Substitutions in a minibinder against Rosistilla thioredoxin-1

The target was thioredoxin-1 from Rosistilla.

Target sequence: MKLRDLQTLTDSKDQFVLLEFYADWSPCRSLTPCELTAVAAAHQTPLVVEHIDVTQSPGASEAFMIDTVPSVLLYRGGTLFQRWDGPCNPLIIVQDFEQVITEWAVCEACHE

Starting binder sequence: SPPFFDFDEVYYRFPEIQRERGPDYRERLREIVEELKRLARVSKDPETRRRAKSMASFIERVLERLQ

A model of the two together, with the target as the first chain:
């Protein structure tokens, strides 16, 4: 995926976007897509997950300030809500994701 | 401590260095790069040579960004 496509995706206001940056030399991945998809569905919150190989996309790694792998970044509407740099327990990311979307939904309901 | 002799030893050391970020951070990353370059020259396993070269290149770009 080209950098412009990633930037368009992270700017979307219609969904949350999780980007996982990885490398083929790294045995560790931090995402569990099944659990993330289940959480998103339970909250009726659209989610897209994309995986970026830093060895094939050095421009994306620089643009998103990726200095370790795996790294996971959570976006919506151009806003970075959270990032997890380095190996992380995937279930912690699921818990953190659920907290973000819950707080975001409350904020949207209140508006102002 | 002795140099690392296989890729897995180097790989698992890298995220520890990144997490710690101690006062020797840049020098510890350079040591990892030199060990990865050695593995890329001497390993009998072509996959290990490829992974070591790729990882070394990634860390070198990180070092360039750190100023």
């Amino acid at each position: 995926m080209k950098l412009r496509d990633l930037q368009t995706l992270t700017d979307s206001k219609d969904q949350f976007v999780l980007l996982e940056f990885y490398a083929d030399w790294s045995p560790c991945r931090s995402l569990t897509p099944c659990e993330l998809t289940a959480v998103a569905a339970a909250h009726q919150t659209p989610l897209v997950v994309e995986h970026i190989d830093v060895t094939q996309s050095p421009g994306a790694s620089e643009a998103f300030m990726i200095d370790t792998v795996p790294s996971v970044l959570l976006y919506r509407g151009g806003t970075l809500f959270q990032r997890w740099d380095g190996p992380c327990n995937p279930l912690i990311i699921v818990q953190d994701f659920e907290q973000v979307i819950t707080e975001w939904a409350v904020c949207e309901a209140c508006h102002e | 401590s002795p140099p690392f002799f296989d890729f897995d030893e180097v790989y698992y050391r890298f995220p520890e260095i990144q997490r710690e970020r101690g006062p020797d951070y840049r020098e510890r990353l350079r040591e990892i790069v030199e060990e990865l370059k050695r593995l890329a020259r001497v390993s009998k396993d072509p996959e290990t040579r490829r992974r070591a070269k790729s990882m070394a290149s990634f860390i070198e770009r990180v070092l360039e960004r750190l100023q």

All structures and binding changes here were predicted by a computational model, and none was measured.

The first candidate put leucine in place of Met55, in the binder's third helix. Predicted binding was essentially unchanged. Both side chains rested against the target's Trp25, suggesting that either hydrophobic residue could cover the ring. The starting design remained the current lead.

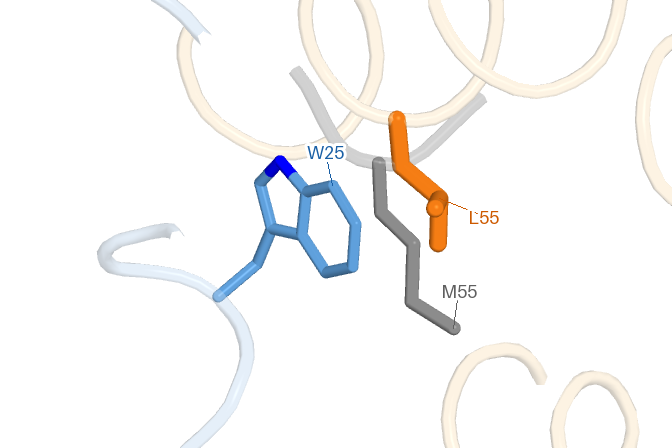
Leucine in place of Met55 near Trp25, with the old side chain gray, the new one orange and the target blue. Here and below, any dashes link polar atoms that lie close in one sampled model; the description keeps to bonds found in a majority of the models.

Lysine in place of Arg51, a turn earlier in that helix, outperformed the start in silico. Arginine had touched the target's Trp25 and hydrogen bonded to its backbone, whereas lysine kept only the packing. The contacts did not explain the gain, though the slimmer side chain may have fitted more easily. This became the current lead.

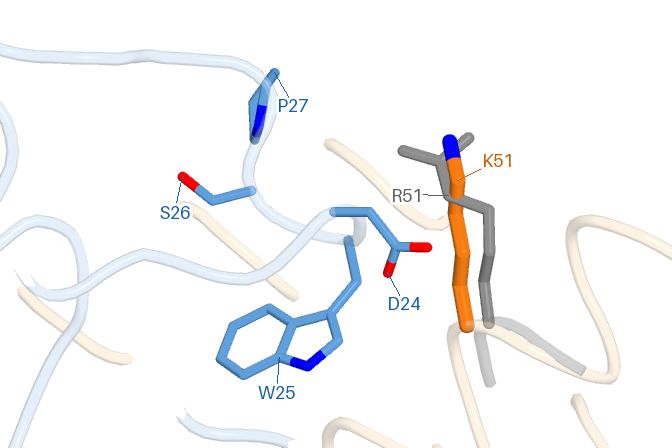
Lysine in place of Arg51, with the target's Asp24, Trp25, Ser26 and Pro27.

With leucine in place of Gln18, in the first helix, predicted binding held about level. Glutamine's hydrogen bonds to the target's Thr68 and Asp67 backbone disappeared, leaving only packing against Asp67. Elsewhere, binder Tyr12 reached target Pro87 and binder Pro15 reached Thr68, while binder Phe7 left Trp25. Gains and losses may have cancelled, and Gln18 was retained.

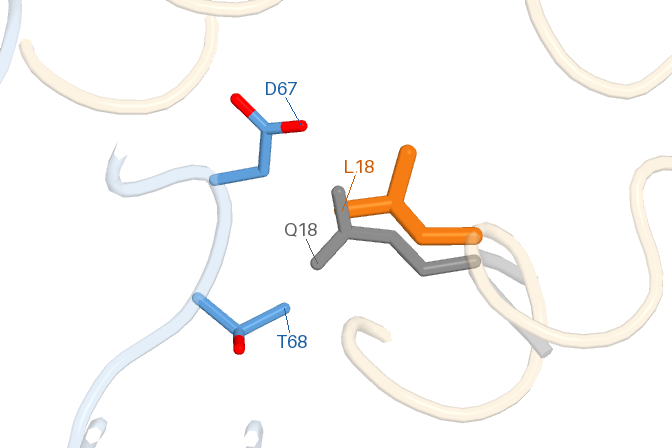
Leucine in place of Gln18, with the target's Asp67 and Thr68.

Serine in place of Phe14, also in the first helix, made the binder far less likely to bind, by the model. Phenylalanine had leaned on the target's Thr68, and without it no reliable binding arrangement emerged. A small polar side chain probably left a gap, perhaps also loosening the binder's own fold. The substitution was dropped.

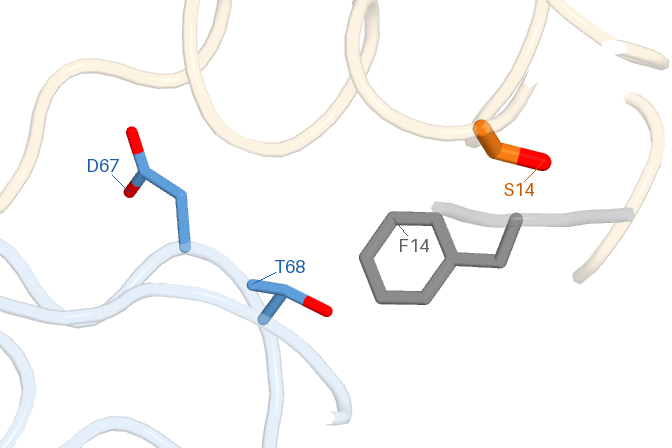
Serine in place of Phe14, overlaid on the earlier pose, with the target's Asp67 and Thr68.

Isoleucine in place of Met55 underperformed the current lead in silico. It still touched the target's Trp25, and binder Arg65 even gained contact with target Met65. Since leucine had been tolerated, shape was the likelier problem: isoleucine branches next to the backbone and fits helices less comfortably. Met55 stayed.

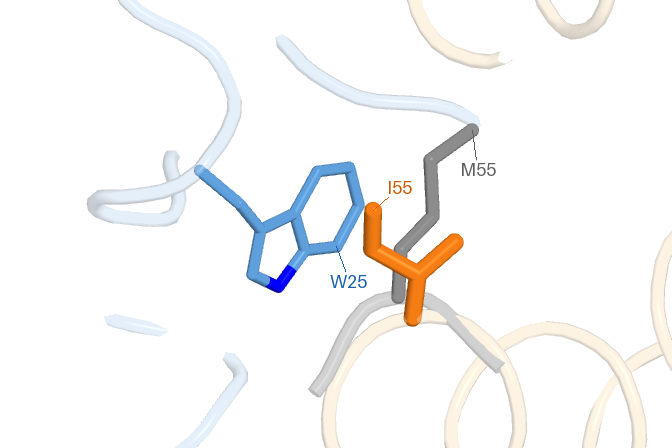
Isoleucine in place of Met55, with the target's Trp25.

Next came tryptophan in place of Tyr12, in the first helix, and predicted binding was stronger. Tyrosine had met the target's Pro27, while the larger ring reached Cys28 too. Broader coverage of this nonpolar loop plausibly outweighed the loss of packing between binder Arg65 and target Glu62. Trp12 joined Lys51 in the current lead.

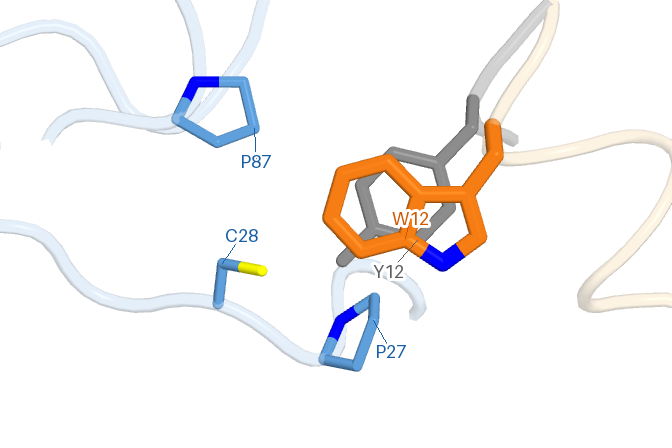
Tryptophan in place of Tyr12, with the target's Pro27, Cys28 and Pro87.

Serine in place of Phe14 was then tried on this new background, where it underperformed by a wide margin in silico. The ring that had met the target's Thr68 was gone, and the model again could not place the binder with confidence. Trp12 apparently could not compensate, so Phe14 was kept.

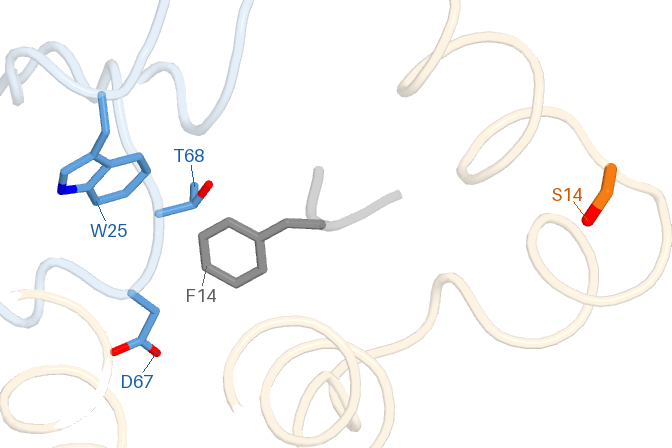
Serine in place of Phe14, overlaid on the earlier pose, with the target's Trp25, Asp67 and Thr68.

Leucine in place of Arg50, in the third helix, gave much weaker predicted binding. Arginine had formed a salt bridge with the target's Asp24. Without it, the binder docked differently, bringing Leu50 against target Trp25, Val54, Asp67 and Thr68, the patch that binder Phe58 had occupied. The charge pair may have helped keep the helix in register, and Arg50 was retained.

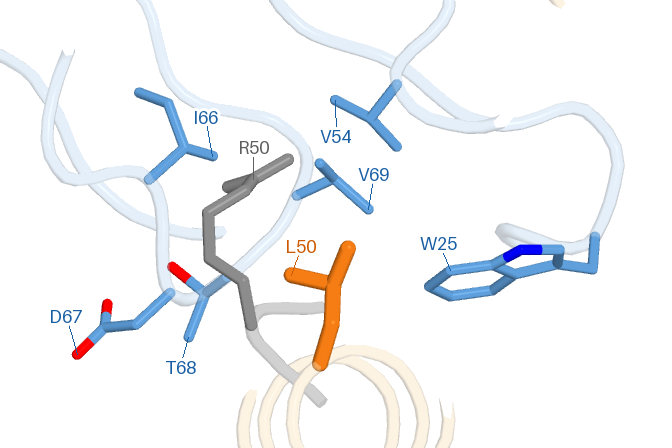
Leucine in place of Arg50, with the old binder overlaid on the new pose and the target's Trp25, Val54 and Ile66 through Val69.

Tyrosine in place of Phe58, further along that helix, left the binder much less likely to bind, by the model. Phenylalanine had nestled among the target's Trp25, Val54, Ile66, Asp67 and Thr68. Tyrosine gained a hydrogen bond to the Ile66 backbone but lost the packing against Ile66 and Thr68. Accommodating the hydroxyl probably displaced the ring from a snug site, and the candidate was discarded.

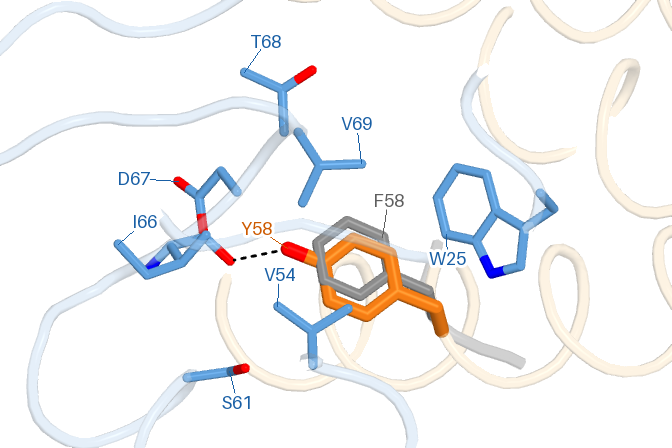
Tyrosine in place of Phe58, with the target's Trp25, Val54, Ser61 and Ile66 through Val69.

Predicted binding was weaker with proline in place of Lys51. Proline still touched the target's Trp25, and binder Arg61 gained target Pro58. However, binder Phe7, Trp12 and Pro15 lost their respective contacts with Trp25, Pro27 and Pro87. Proline cannot donate a backbone hydrogen bond, so it may have distorted the third helix and disturbed the first. Lys51 stayed.

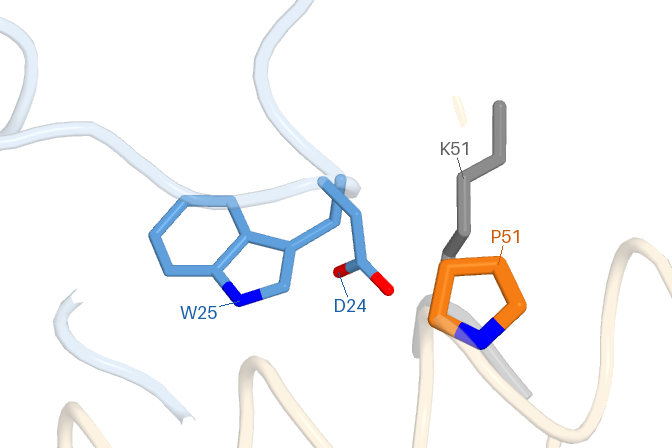
Proline in place of Lys51, with the target's Asp24 and Trp25.

Valine in place of Arg50 fell far short of the current lead in silico. The salt bridge to the target's Asp24 was no longer possible, and no dependable complex was predicted. As with leucine, a short uncharged side chain seemed a poor partner for this acidic spot, and it was not adopted.

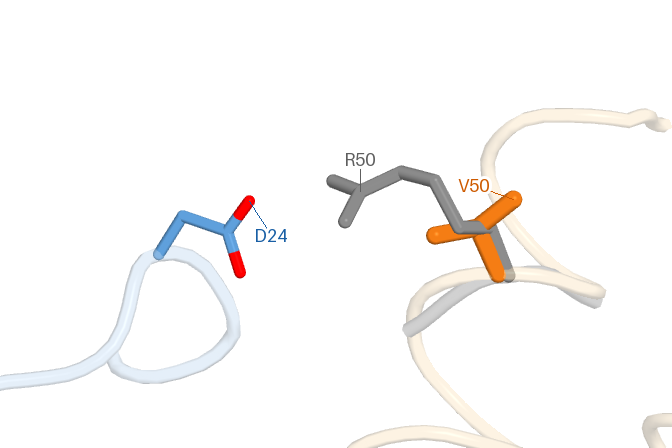
Valine in place of Arg50, overlaid on the earlier pose, with the target's Asp24.

Aspartate in place of Met55 sharply weakened predicted binding. Methionine had lain against the target's Trp25, but the variant had no well-defined placement. Burying a carboxylate against an aromatic ring would cost it favorable contact with water, a likely reason for the drop. The current lead was unchanged.

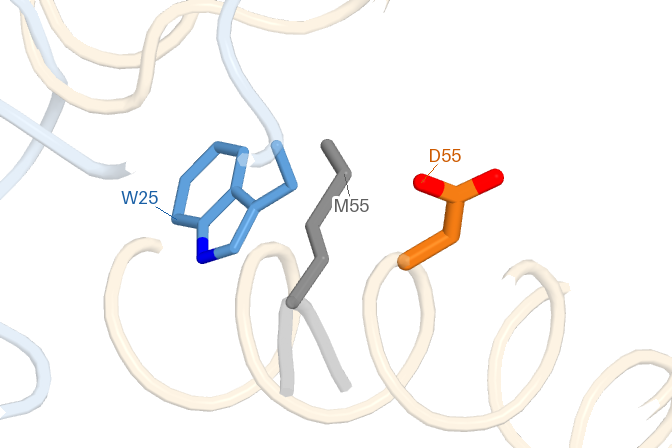
Aspartate in place of Met55, overlaid on the earlier pose, with the target's Trp25.

Asparagine in place of Arg19, in the first helix, performed about as well as the current lead in silico. Neither residue touched the target consistently, which probably explained why losing the charge mattered so little. Arg19 was kept.

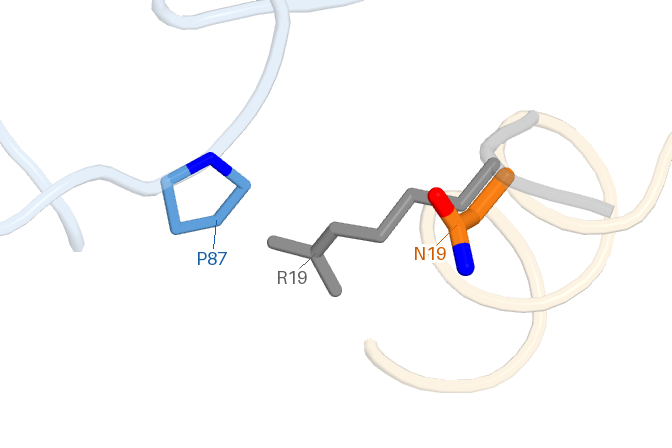
Asparagine in place of Arg19, with the target's Pro87.

With phenylalanine in place of Lys51, the binder was far less likely to bind, by the model. Lysine had lain alongside the target's Trp25, whereas the variant found no convincing way to dock. A bulky, rigid ring may have crowded a spot that suited a slender, flexible chain. The substitution was set aside.

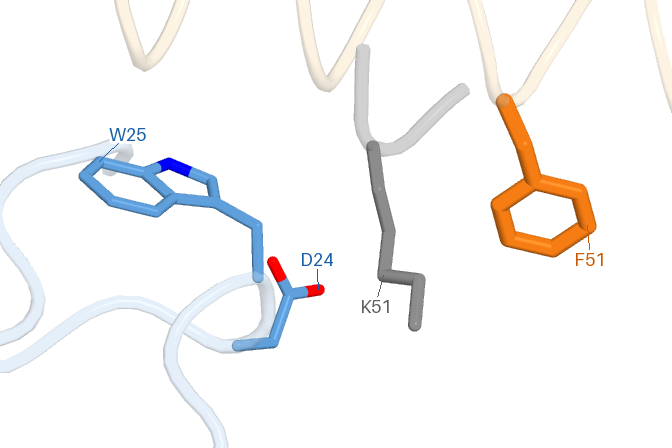
Phenylalanine in place of Lys51, overlaid on the earlier pose, with the target's Asp24 and Trp25.

Valine in place of Pro15, in the first helix, made predicted binding much stronger. Both residues touched the target's Pro87, so the visible changes lay elsewhere: binder Asp8 now reached target Pro27, and binder Tyr11 added Cys28 and Pro87. Restoring a backbone hydrogen bond donor may have let the helix settle more closely along the target. This candidate became the current lead.

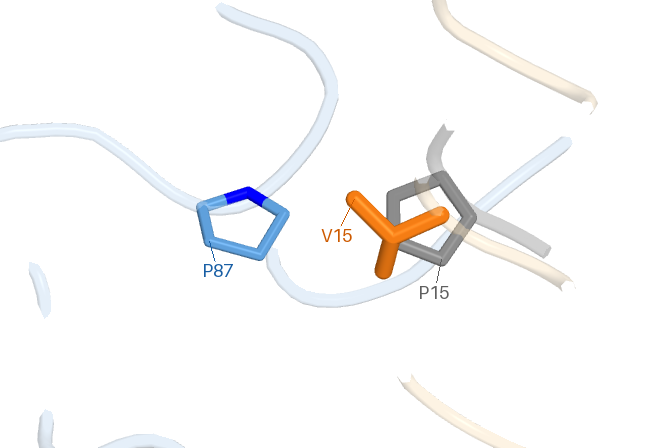
Valine in place of Pro15, with the target's Pro87.

Methionine in place of Tyr11, a turn earlier, underperformed in silico. Tyrosine had spanned the target's Trp25, Ser26, Pro27, Cys28 and Pro87, hydrogen bonding to Ser26 and the Val69 backbone. Methionine retained only Pro27, while binder Asp8 lost Pro27 and binder Trp12 lost Cys28. A flexible chain apparently could not replace the ring and hydroxyl, so Tyr11 stayed.

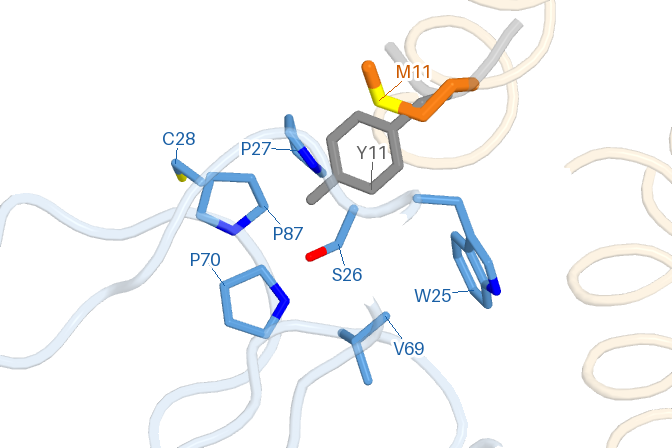
Methionine in place of Tyr11, with the target's Trp25 through Cys28, Val69, Pro70 and Pro87.

Leucine in place of Tyr11 led to far weaker predicted binding. Of tyrosine's partners on the target, only Ser26 remained, without a hydrogen bond. The binder moved, pulling its Phe7 from target Trp25 and its Trp12 from Pro27 and Cys28. This again suggested that tyrosine anchored the first helix, and leucine was rejected.

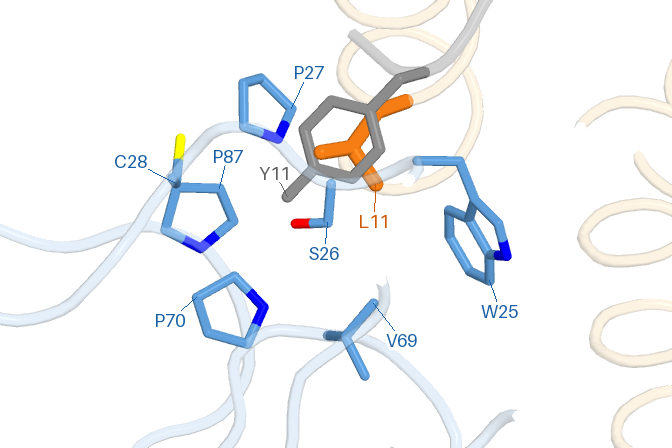
Leucine in place of Tyr11, with the target's Trp25 through Cys28, Val69, Pro70 and Pro87.

The best design overall carried Trp12, Val15 and Lys51. It far outperformed the start in silico, with a confidently predicted interface.

Final binder sequence: SPPFFDFDEVYWRFVEIQRERGPDYRERLREIVEELKRLARVSKDPETRRKAKSMASFIERVLERLQ

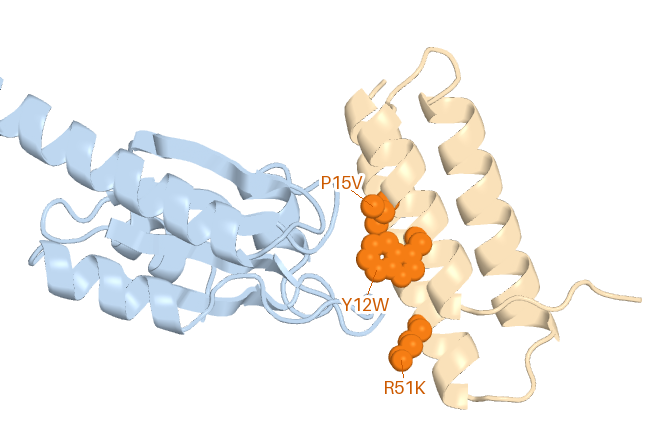
The final complex, with the target pale blue, the binder pale orange and the substituted side chains as orange spheres.

Against this target, the predictions favored a binder that covered the Trp25 to Cys28 loop and the neighboring Ile66 to Val69 stretch. In the binder's first helix, that meant tyrosine at 11 for both packing and hydrogen bonds, a broad tryptophan at 12, phenylalanine at 14 against target Thr68, and valine rather than proline at 15 beside target Pro87. Positions 18 and 19 tolerated the substitutions tried.

In the third helix, the predictions favored lysine at 51 and methionine or leucine at 55 beside target Trp25, with phenylalanine at 58. Arginine was preferred at 50, although its salt bridge to target Asp24 was not among the final design's contacts. The choices to avoid, by the model, were aliphatic residues at 11 or 50, serine at 14, proline or phenylalanine at 51, isoleucine or aspartate at 55, and an added hydroxyl at 58.